# Packing two helices against Staphylococcus FlgN

Target Phe37 is the most distinctive residue of this site: a broad aromatic ring on a helix, within reach of both binding helices of the designed protein. The target is FlgN from Staphylococcus, a flagellar export chaperone.

Target sequence: MSKLHNEVKETQSLVDDIEKLGYKALDKDDLELINKFIEALEPYLQTVDSTINALENKLNDKYCGETEKELLFYNYKSRELHRLVPELKKHAINTKASLVAQGGYHGNSEVVRSA

The binder is a 94-residue miniprotein.

Starting binder sequence: DDDDDDDDDEEELKEFPKELLKLAIEFIERIRRRLRRASNEDAKAILKSYGKLFIQFAKVLVDENDDDDEELLDLLAEKFEELAFEEADKDDDD

Predicted structure:
């Protein structure tokens, strides 16, 4: 039963890929910009999470209303970005798959040999 | 210890969002231009989804103390939503 459910999921994924004809609206320059954004976002998230940890430690040592406001601000940023990143990565994977199917797209930062 | 004070960490947090915000705005503008010209419903749906997603990113990345960026983002979000709803005329052409 669970194996059959997995096969149905894989078939659903194939149907989803076919229905991704709309991803043809994006080209390799769009994908490069998306990937550049993701690559820049990752170190920012690490810094935000480190800052949250530092602010939490400050509050544990001594309550400060301004430290609490900063913590709320960065918690909001971290929560929203961690929610949004998987959605963006899913879109980027589908965009890349569409480009590969259309013309053999390879890599973002390497010299692409088109044949 | 004096080499790494808290001000340096705070400056990195301000610099990263500005660069990320610029990238997000650039992408939103590209998507908006493509959506204006799109006629395929599947293409429109994906362009709307990407634009909406990057607007959400940009709203998170905007520095609340930078009113100019927040106003620009609100304007871009309004124009994108107007375009997304107005494009229904092209879709109803059957």
């Amino acid at each position: 039963m669970s194996k059959l459910h997995n096969e149905v999921k894989e078939t659903q994924s194939l149907v989803d890929d076919i229905e991704k004809l709309g991803y043809k609206a994006l080209d390799k320059d769009d994908l490069e910009l998306i990937n550049k954004f993701i690559e820049a976002l990752e170190p920012y998230l690490q810094t935000v999470d480190s800052t949250i940890n530092a602010l939490e430690n400050k509050l544990n040592d001594k309550y400060c209303g301004e430290t609490e406001k900063e913590l709320l601000f960065y918690n909001y940023k971290s929560r929203e970005l961690h929610r949004l990143v998987p959605e963006l990565k899913k879109h980027a994977i589908n965009t890349k798959a569409s480009l590969v199917a259309q013309g053999g797209y390879h890599g973002n930062s390497e010299v692409v040999r088109s044949a | 210890d004096d080499d790494d004070d808290d001000d340096d960490d705070e400056e990195e947090l301000k610099e990263f969002p500005k660069e990320l915000l610029k990238l997000a705005i650039e992408f939103i503008e590209r998507i908006r231009r493509r959506l204006r010209r799109a006629s395929n419903e599947d293409a429109k749906a994906i362009l709307k989804s990407y634009g909406k997603l990057f607007i959400q990113f940009a709203k998170v990345l905007v520095d609340e103390n930078d009113d100019d960026d927040e106003e620009l983002l609100d304007l871009l979000a309004e124009k994108f939503e107007e375009l997304a709803f107005e494009e229904a005329d092209k879709d109803d052409d059957d």

In the starting model, binder Leu20 and Leu23 on helix 1 and Phe54, Phe57 and Leu61 on helix 2 all packed against target Phe37. At one edge, binder Arg30 and Arg34 formed salt bridges with target Asp27 and Asp30. At another, binder Ser49 and Tyr50 hydrogen-bonded around target His91.

No laboratory measurement was made: structures were computed, and each effect was judged by how a structure prediction model scored the interface. Each mutant was compared with the parent sequence, the best design so far, and took its place only by scoring above it.

## 1. Leu23Thr, Ser49Ala and Gln56Phe

With these three replacements, the modelled interaction became much weaker. On helix 1, Thr23 kept target Phe37 but lost Lys36. On helix 2, Ala49 gave up the hydrogen bond to target His91 and packed on Ile18, while Phe56 traded a hydrogen bond to target Arg83 for packing on Glu7, Val8, Thr11, Glu80 and Leu84. The shorter, more polar threonine may have covered the greasy surface less well, though the three effects cannot be separated.

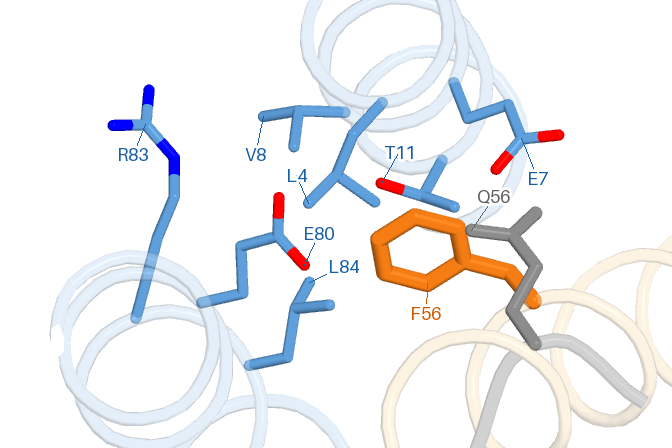
Binder Gln56Phe, with the old side chain in gray, the new one in orange and target residues including Val8, Arg83 and Leu84 in blue. In every panel, a dashed line is a polar contact in that particular model; the text counts only contacts that most of the models share.

## 2. Ala43Ser and Val62Leu

This mutant scored level with the parent sequence, which was kept. Residue 43, on helix 2, only grazed target Gly22 and Ala25 both before and after. In the loop beyond that helix, Val62 had brushed target Lys77, and Leu62 brushed Phe73 as well. Both positions probably lie too far out for such modest changes to matter.

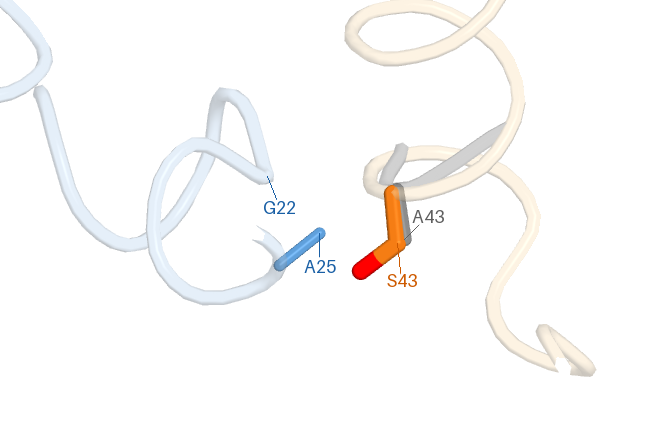
Binder Ala43Ser beside target Gly22 and Ala25.

## 3. Ile31Leu and Glu64Asp

The pair was computed to be strongly unfavorable. In the parent sequence, Ile31 on helix 1 lightly touched target Leu26, and Glu64 in the loop after helix 2 packed on target Phe73. The mutant could not be placed reliably on the target, so its contacts cannot explain the drop. Both replacements are chemically mild, which makes the size of the loss surprising.

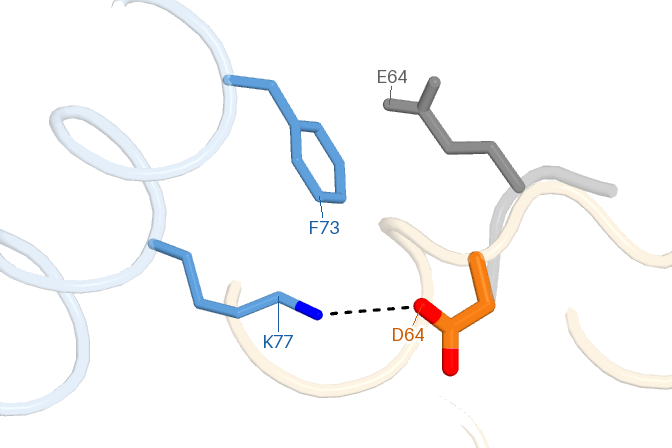
Binder Glu64Asp near target Phe73 and Lys77.

## 4. Arg34Thr, Asp42Glu and Val62Thr

Together, these replacements left the predicted interaction about as strong as before, and the parent sequence stayed in place. Thr34, on helix 1, lost the salt bridges to target Asp27 and Asp30 and merely grazed Ala25. At the start of helix 2, Glu42 moved from a light touch on target Gly22 to packing on Leu21; Thr62 made only slight contact with Phe73 and Lys77. Binder Arg30 still faced the same two aspartates, which may have cushioned the loss of charge.

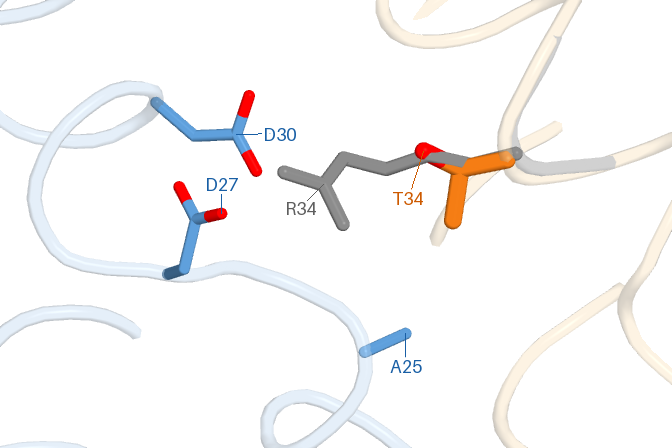
Binder Arg34Thr by target Ala25, Asp27 and Asp30.

## 5. Leu13Pro, Ile46Leu and Gln56Leu

This mutant scored far below the parent sequence. Near the start of helix 1, Leu13 had packed on target Tyr44, Thr47 and Tyr74; Pro13 only skimmed the two tyrosines. On helix 2, Leu46 left target Gly22 but kept Tyr23 and added Ile18, Leu21 and Ala25, while Leu56 swapped Arg83 and Leu84 for Glu7, Glu10 and Thr11. New contacts did not rescue the score. Proline's stiff ring, a poor fit within most helices, may have contributed.

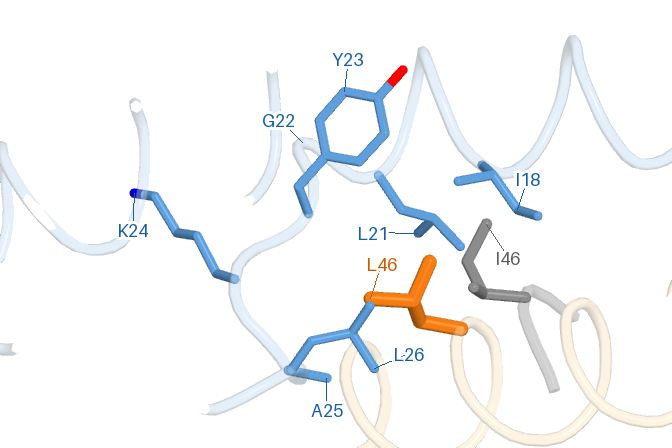
Binder Ile46Leu among target residues including Ile18, Gly22, Tyr23 and Ala25.

## 6. Arg30Lys and Phe57Trp

The modelled interaction got much weaker with this pair. On helix 1, Lys30 kept the salt bridge to target Asp30 but not the one to Asp27. On helix 2, Trp57 packed on the same six residues as Phe57: target Phe37, Leu41, Leu81, Leu84, Val85 and Leu88. Tryptophan's extra bulk may have strained a snug pocket, but the contact list alone does not show it.

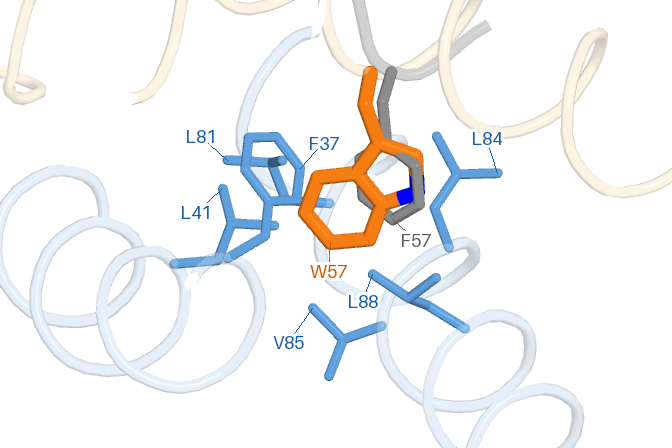
Binder Phe57Trp surrounded by target Phe37, Leu41, Leu81, Leu84, Val85 and Leu88.

## 7. Asp42Leu, Tyr50Trp and Gln56Trp

Here the three replacements, all on helix 2, scored plainly below the parent sequence. Leu42 gained packing on target Leu21. Trp50 kept Leu26, Ile34 and His91 and added Ile18 and Leu88, but lost Tyr23 and the tyrosine's hydrogen bonds to Thr95 and the backbone of His91 and Ala92. Trp56 lost its bond to target Arg83 and packed on Thr11, Glu80 and Leu84. Two bulky indoles may have been hard to seat together.

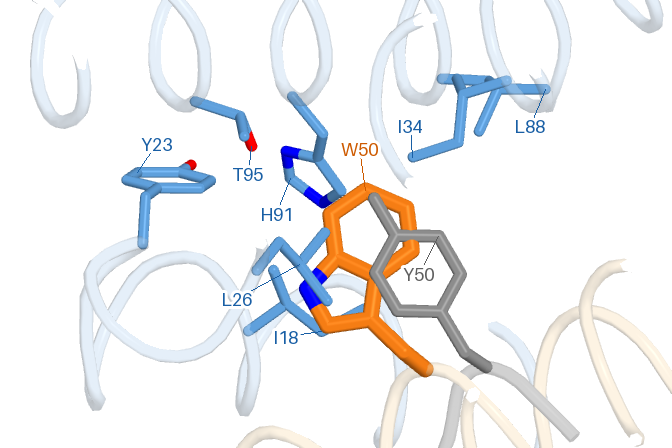
Binder Tyr50Trp with target residues including Tyr23, Leu26, Ile34 and His91.

## 8. Ala24Pro and Glu64His

This combination was computed to be strongly unfavorable. Ala24, within helix 1, had lightly touched target Phe37, while Glu64 in the loop had packed on Phe73. No dependable position emerged for the mutant, so new contacts cannot be compared. Proline inside a helix removes a backbone hydrogen bond and tends to bend it, a likely part of the problem, though the histidine was not tested apart.

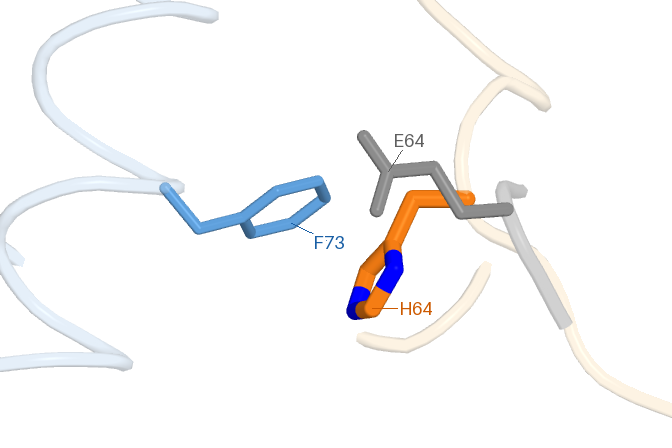
Binder Glu64His near target Phe73.

## 9. Ile46Ala, Leu47Phe and Phe54Trp

The predicted interaction was plainly weaker with these helix 2 replacements. Ile46 had packed on target Gly22 and Tyr23; Ala46 only skimmed Ile18 and Gly22. Phe47 still packed on target Ala25, as leucine had. Trp54 kept Phe37 and Leu88 and gained Ile34. Alanine's small side chain may have left part of the target's surface uncovered, although the other two replacements could also have contributed.

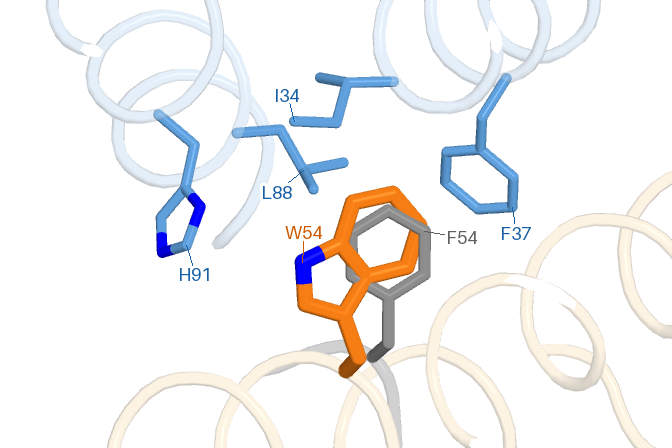
Binder Phe54Trp against target Ile34, Phe37, Leu88 and His91.

## 10. Leu23Glu, Glu26Lys and Leu53Phe

This mutant fell far below the parent sequence. On helix 1, Glu23 abandoned target Lys36 and Phe37 and merely brushed Leu33, while Lys26 lost the packing on Leu33 that Glu26 had made. On helix 2, Phe53 kept target Leu84, Glu87 and Leu88 and added His91. A charged side chain is a poor substitute for leucine beside an aromatic ring, which may explain some of the loss.

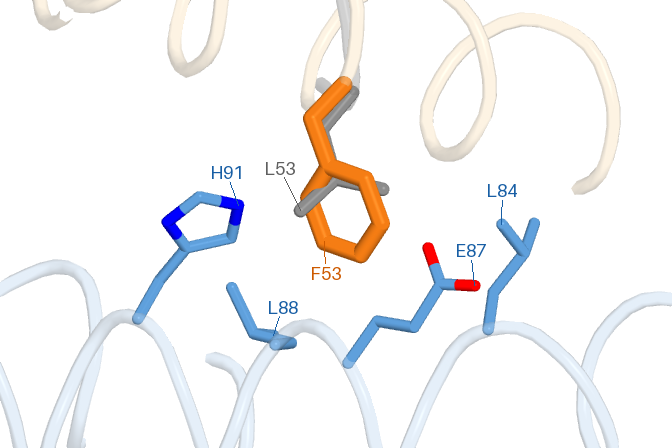
Binder Leu53Phe with target Leu84, Glu87, Leu88 and His91.

## 11. Ala24Arg, Phe54Leu and Leu61Ala

With this trio, the modelled interaction became far weaker. Ala24 on helix 1 had grazed target Phe37. On helix 2, Phe54 had packed on target Phe37 and Leu88, and Leu61 on Phe37 and Tyr44. The mutant's placement was too uncertain to give new contacts. All three positions faced Phe37, and two lost hydrophobic bulk, so a thinner core is a reasonable suspicion.

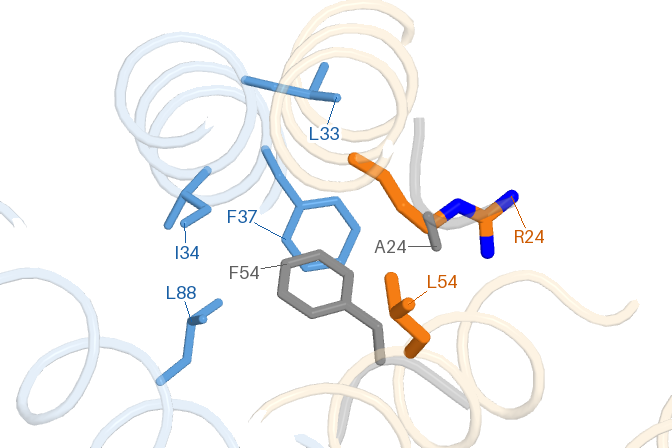
Binder Phe54Leu and Ala24Arg, laid onto the earlier pose, near target Leu33, Ile34, Phe37 and Leu88.

## 12. Ile31Glu and Leu61Tyr

The pair scored far below the parent sequence. Ile31, on helix 1, had made only a light touch on target Leu26; Leu61, near the end of helix 2, had packed on Phe37 and Tyr44. Again the binder could not be positioned with confidence, so contacts offer no explanation. Tyrosine's larger, partly polar side chain may have suited leucine's place poorly.

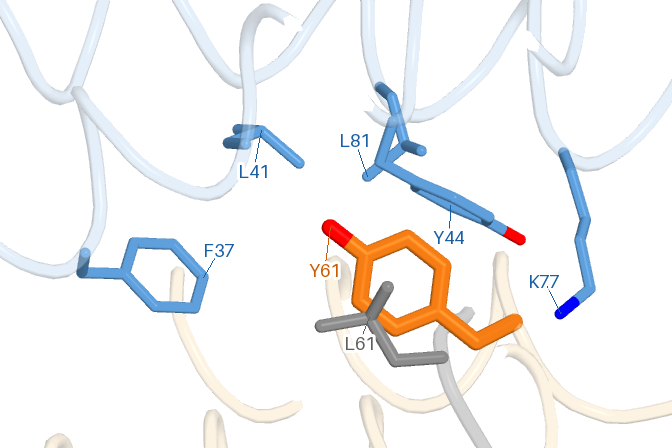
Binder Leu61Tyr, laid onto the earlier pose, near target Phe37, Leu41, Tyr44, Lys77 and Leu81.

## 13. Leu23Gln and Leu61Trp

These replacements were computed to be strongly unfavorable together. In the parent sequence, Leu23 on helix 1 packed on target Lys36 and Phe37, and Leu61 on helix 2 packed on Phe37 and Tyr44. The mutant had no trustworthy pose from which to read its contacts. One replacement added polarity and the other bulk beside the same aromatic ring; either could plausibly have hurt.

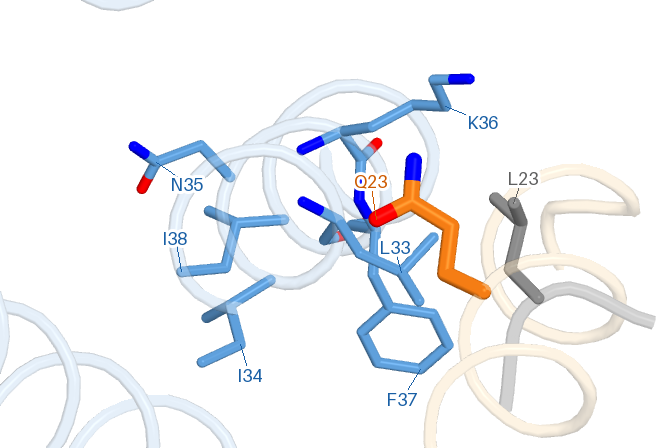
Binder Leu23Gln, laid onto the earlier pose, near target residues including Leu33, Lys36 and Phe37.

## 14. Phe16Gln and Tyr50Val

This mutant scored plainly above the parent sequence and replaced it, so both changes were carried forward. On helix 1, Gln16 kept packing on target Tyr44 but left Pro43. On helix 2, Val50 kept only His91, giving up Tyr23, Leu26, Ile34 and all the tyrosine's hydrogen bonds. The contacts do not explain a gain that came with so many losses, nor which replacement produced it.

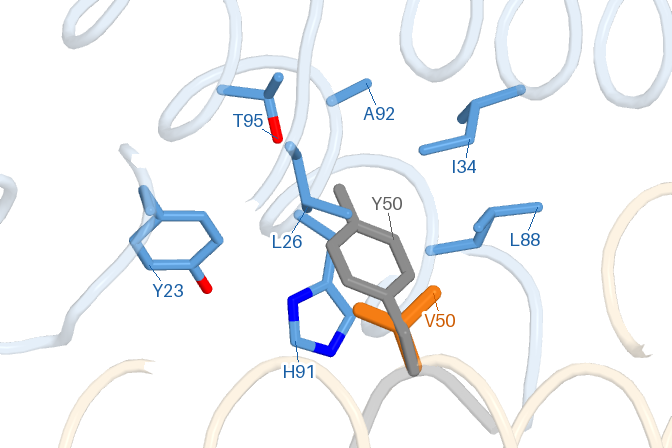
Binder Tyr50Val near target residues including Tyr23, Leu26, Ile34, His91 and Thr95.

## 15. Leu53Ala and Leu61Tyr

Against the new parent sequence, the predicted interaction was far weaker. On helix 2, Ala53 kept target Leu88 but lost Leu84 and Glu87. Tyr61 lost Phe37 and Tyr44, only brushing Lys77. Nearby, the unchanged Phe57 also lost Val85 and Leu88. Removing leucine's bulk at position 53 probably loosened the packing, but the tyrosine may share the blame.

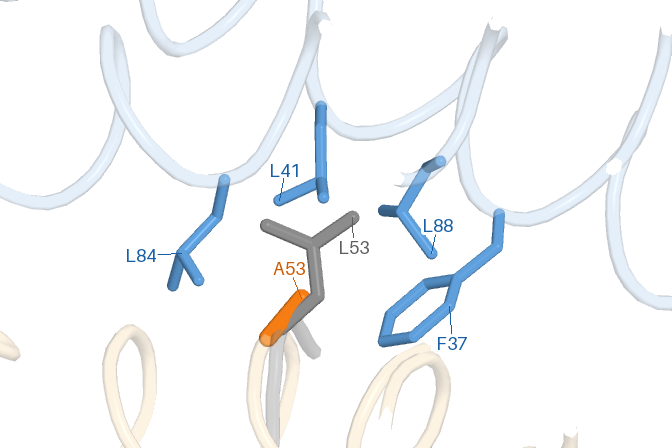
Binder Leu53Ala, with the old binder laid onto the new pose, near target Phe37, Leu41, Leu84 and Leu88.

## 16. Phe54Leu and Phe57Val

This pair scored plainly below the parent sequence. Both residues lie on helix 2. Leu54 kept target Phe37 but lost Ile34 and Leu88; Val57 kept Phe37, Leu41 and Leu84 but lost Leu81, Val85 and Leu88. Smaller side chains in place of two aromatic rings probably covered less of the hydrophobic surface.

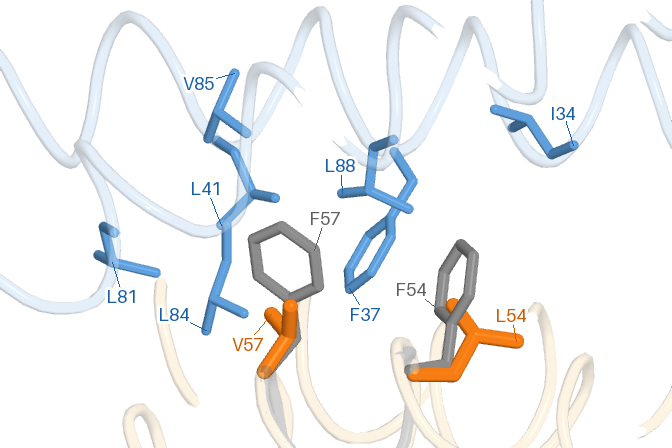
Binder Phe57Val and Phe54Leu among target residues including Ile34, Phe37, Leu81, Leu84 and Leu88.

## 17. Glu12Asp, Arg30Glu and Leu47Tyr

The three replacements produced no clear change in the computed score, so the parent sequence remained. On helix 1, Asp12 grazed target Thr47 just as Glu12 had, while Glu30 lost both salt bridges to Asp27 and Asp30. On helix 2, Tyr47 kept packing on target Ala25, added Leu26 and formed a side-chain hydrogen bond to Ala25's backbone. That gain may have offset the lost charge pairing.

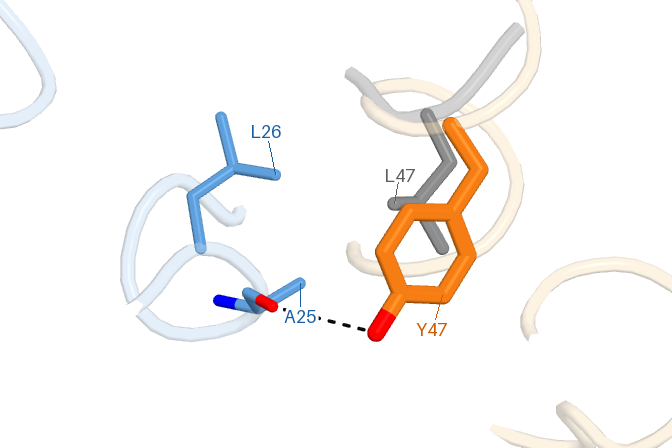
Binder Leu47Tyr beside target Ala25 and Leu26.

## 18. Glu12Ile, Ile25Leu and Phe27Met

All on helix 1, these replacements were computed to be plainly favorable, and the mutant became the new parent sequence. Ile12 packed on target Tyr44 and Thr47, where Glu12 had only grazed Thr47. Residue 25 made no steady target contact before or after, and Met27 kept Phe27's packing on Asp30, Leu33 and Ile34. The new hydrophobic contact at position 12 is a plausible source of the gain, though it was not isolated.

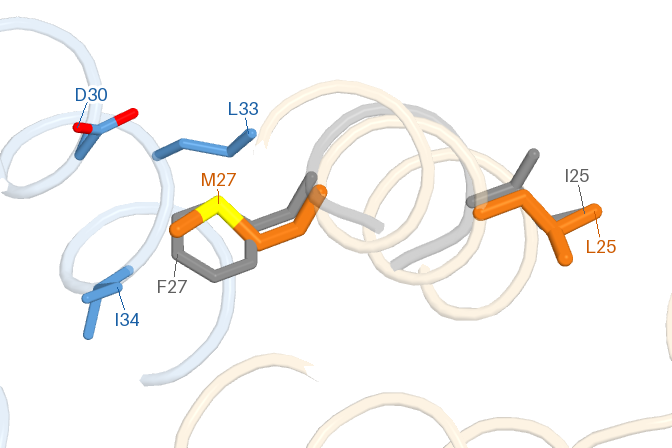
Binder Phe27Met and Ile25Leu near target Asp30, Leu33 and Ile34.

## The best design

The last mutant was the best overall, predicted to be far stronger than the start. It carries Glu12Ile, Phe16Gln, Ile25Leu, Phe27Met and Tyr50Val.

Final binder sequence: DDDDDDDDDEEILKEQPKELLKLALEMIERIRRRLRRASNEDAKAILKSVGKLFIQFAKVLVDENDDDDEELLDLLAEKFEELAFEEADKDDDD

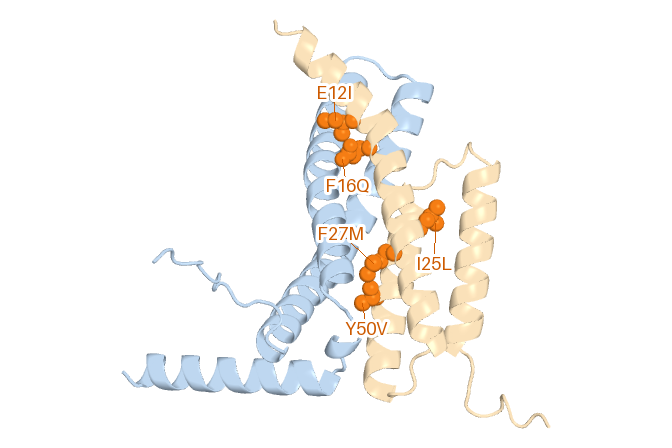
The whole final complex, with the target in pale blue, the binder in pale orange and the side chains that differ from the start as orange spheres.

## What this target wants from a binder

The predictions favor a hydrophobic core around target Phe37. On helix 1, leucine at binder positions 13, 20 and 23 supplies it; threonine, glutamate and glutamine at 23 all appeared in much weaker mutants. On helix 2, the favored residues are Leu53, Phe54, Phe57 and Leu61. Every mutant altering these scored lower, whether the side chain grew or shrank, though always alongside other replacements.

The rim is more forgiving. Isoleucine at 12, glutamine at 16, methionine at 27 and valine at 50 all belong to the best design, but their separate contributions are unknown. Position 47 accepted tyrosine in a neutral mutant. Arginines at 30 and 34 suit target Asp27 and Asp30, yet each was replaced once without net loss, so their salt bridges look helpful rather than proven essential.

The predictions advise against proline at 13 or 24, polar or charged residues at 23, and swapping Gln56 for a large hydrophobic residue, with the caution that none of these was tested alone.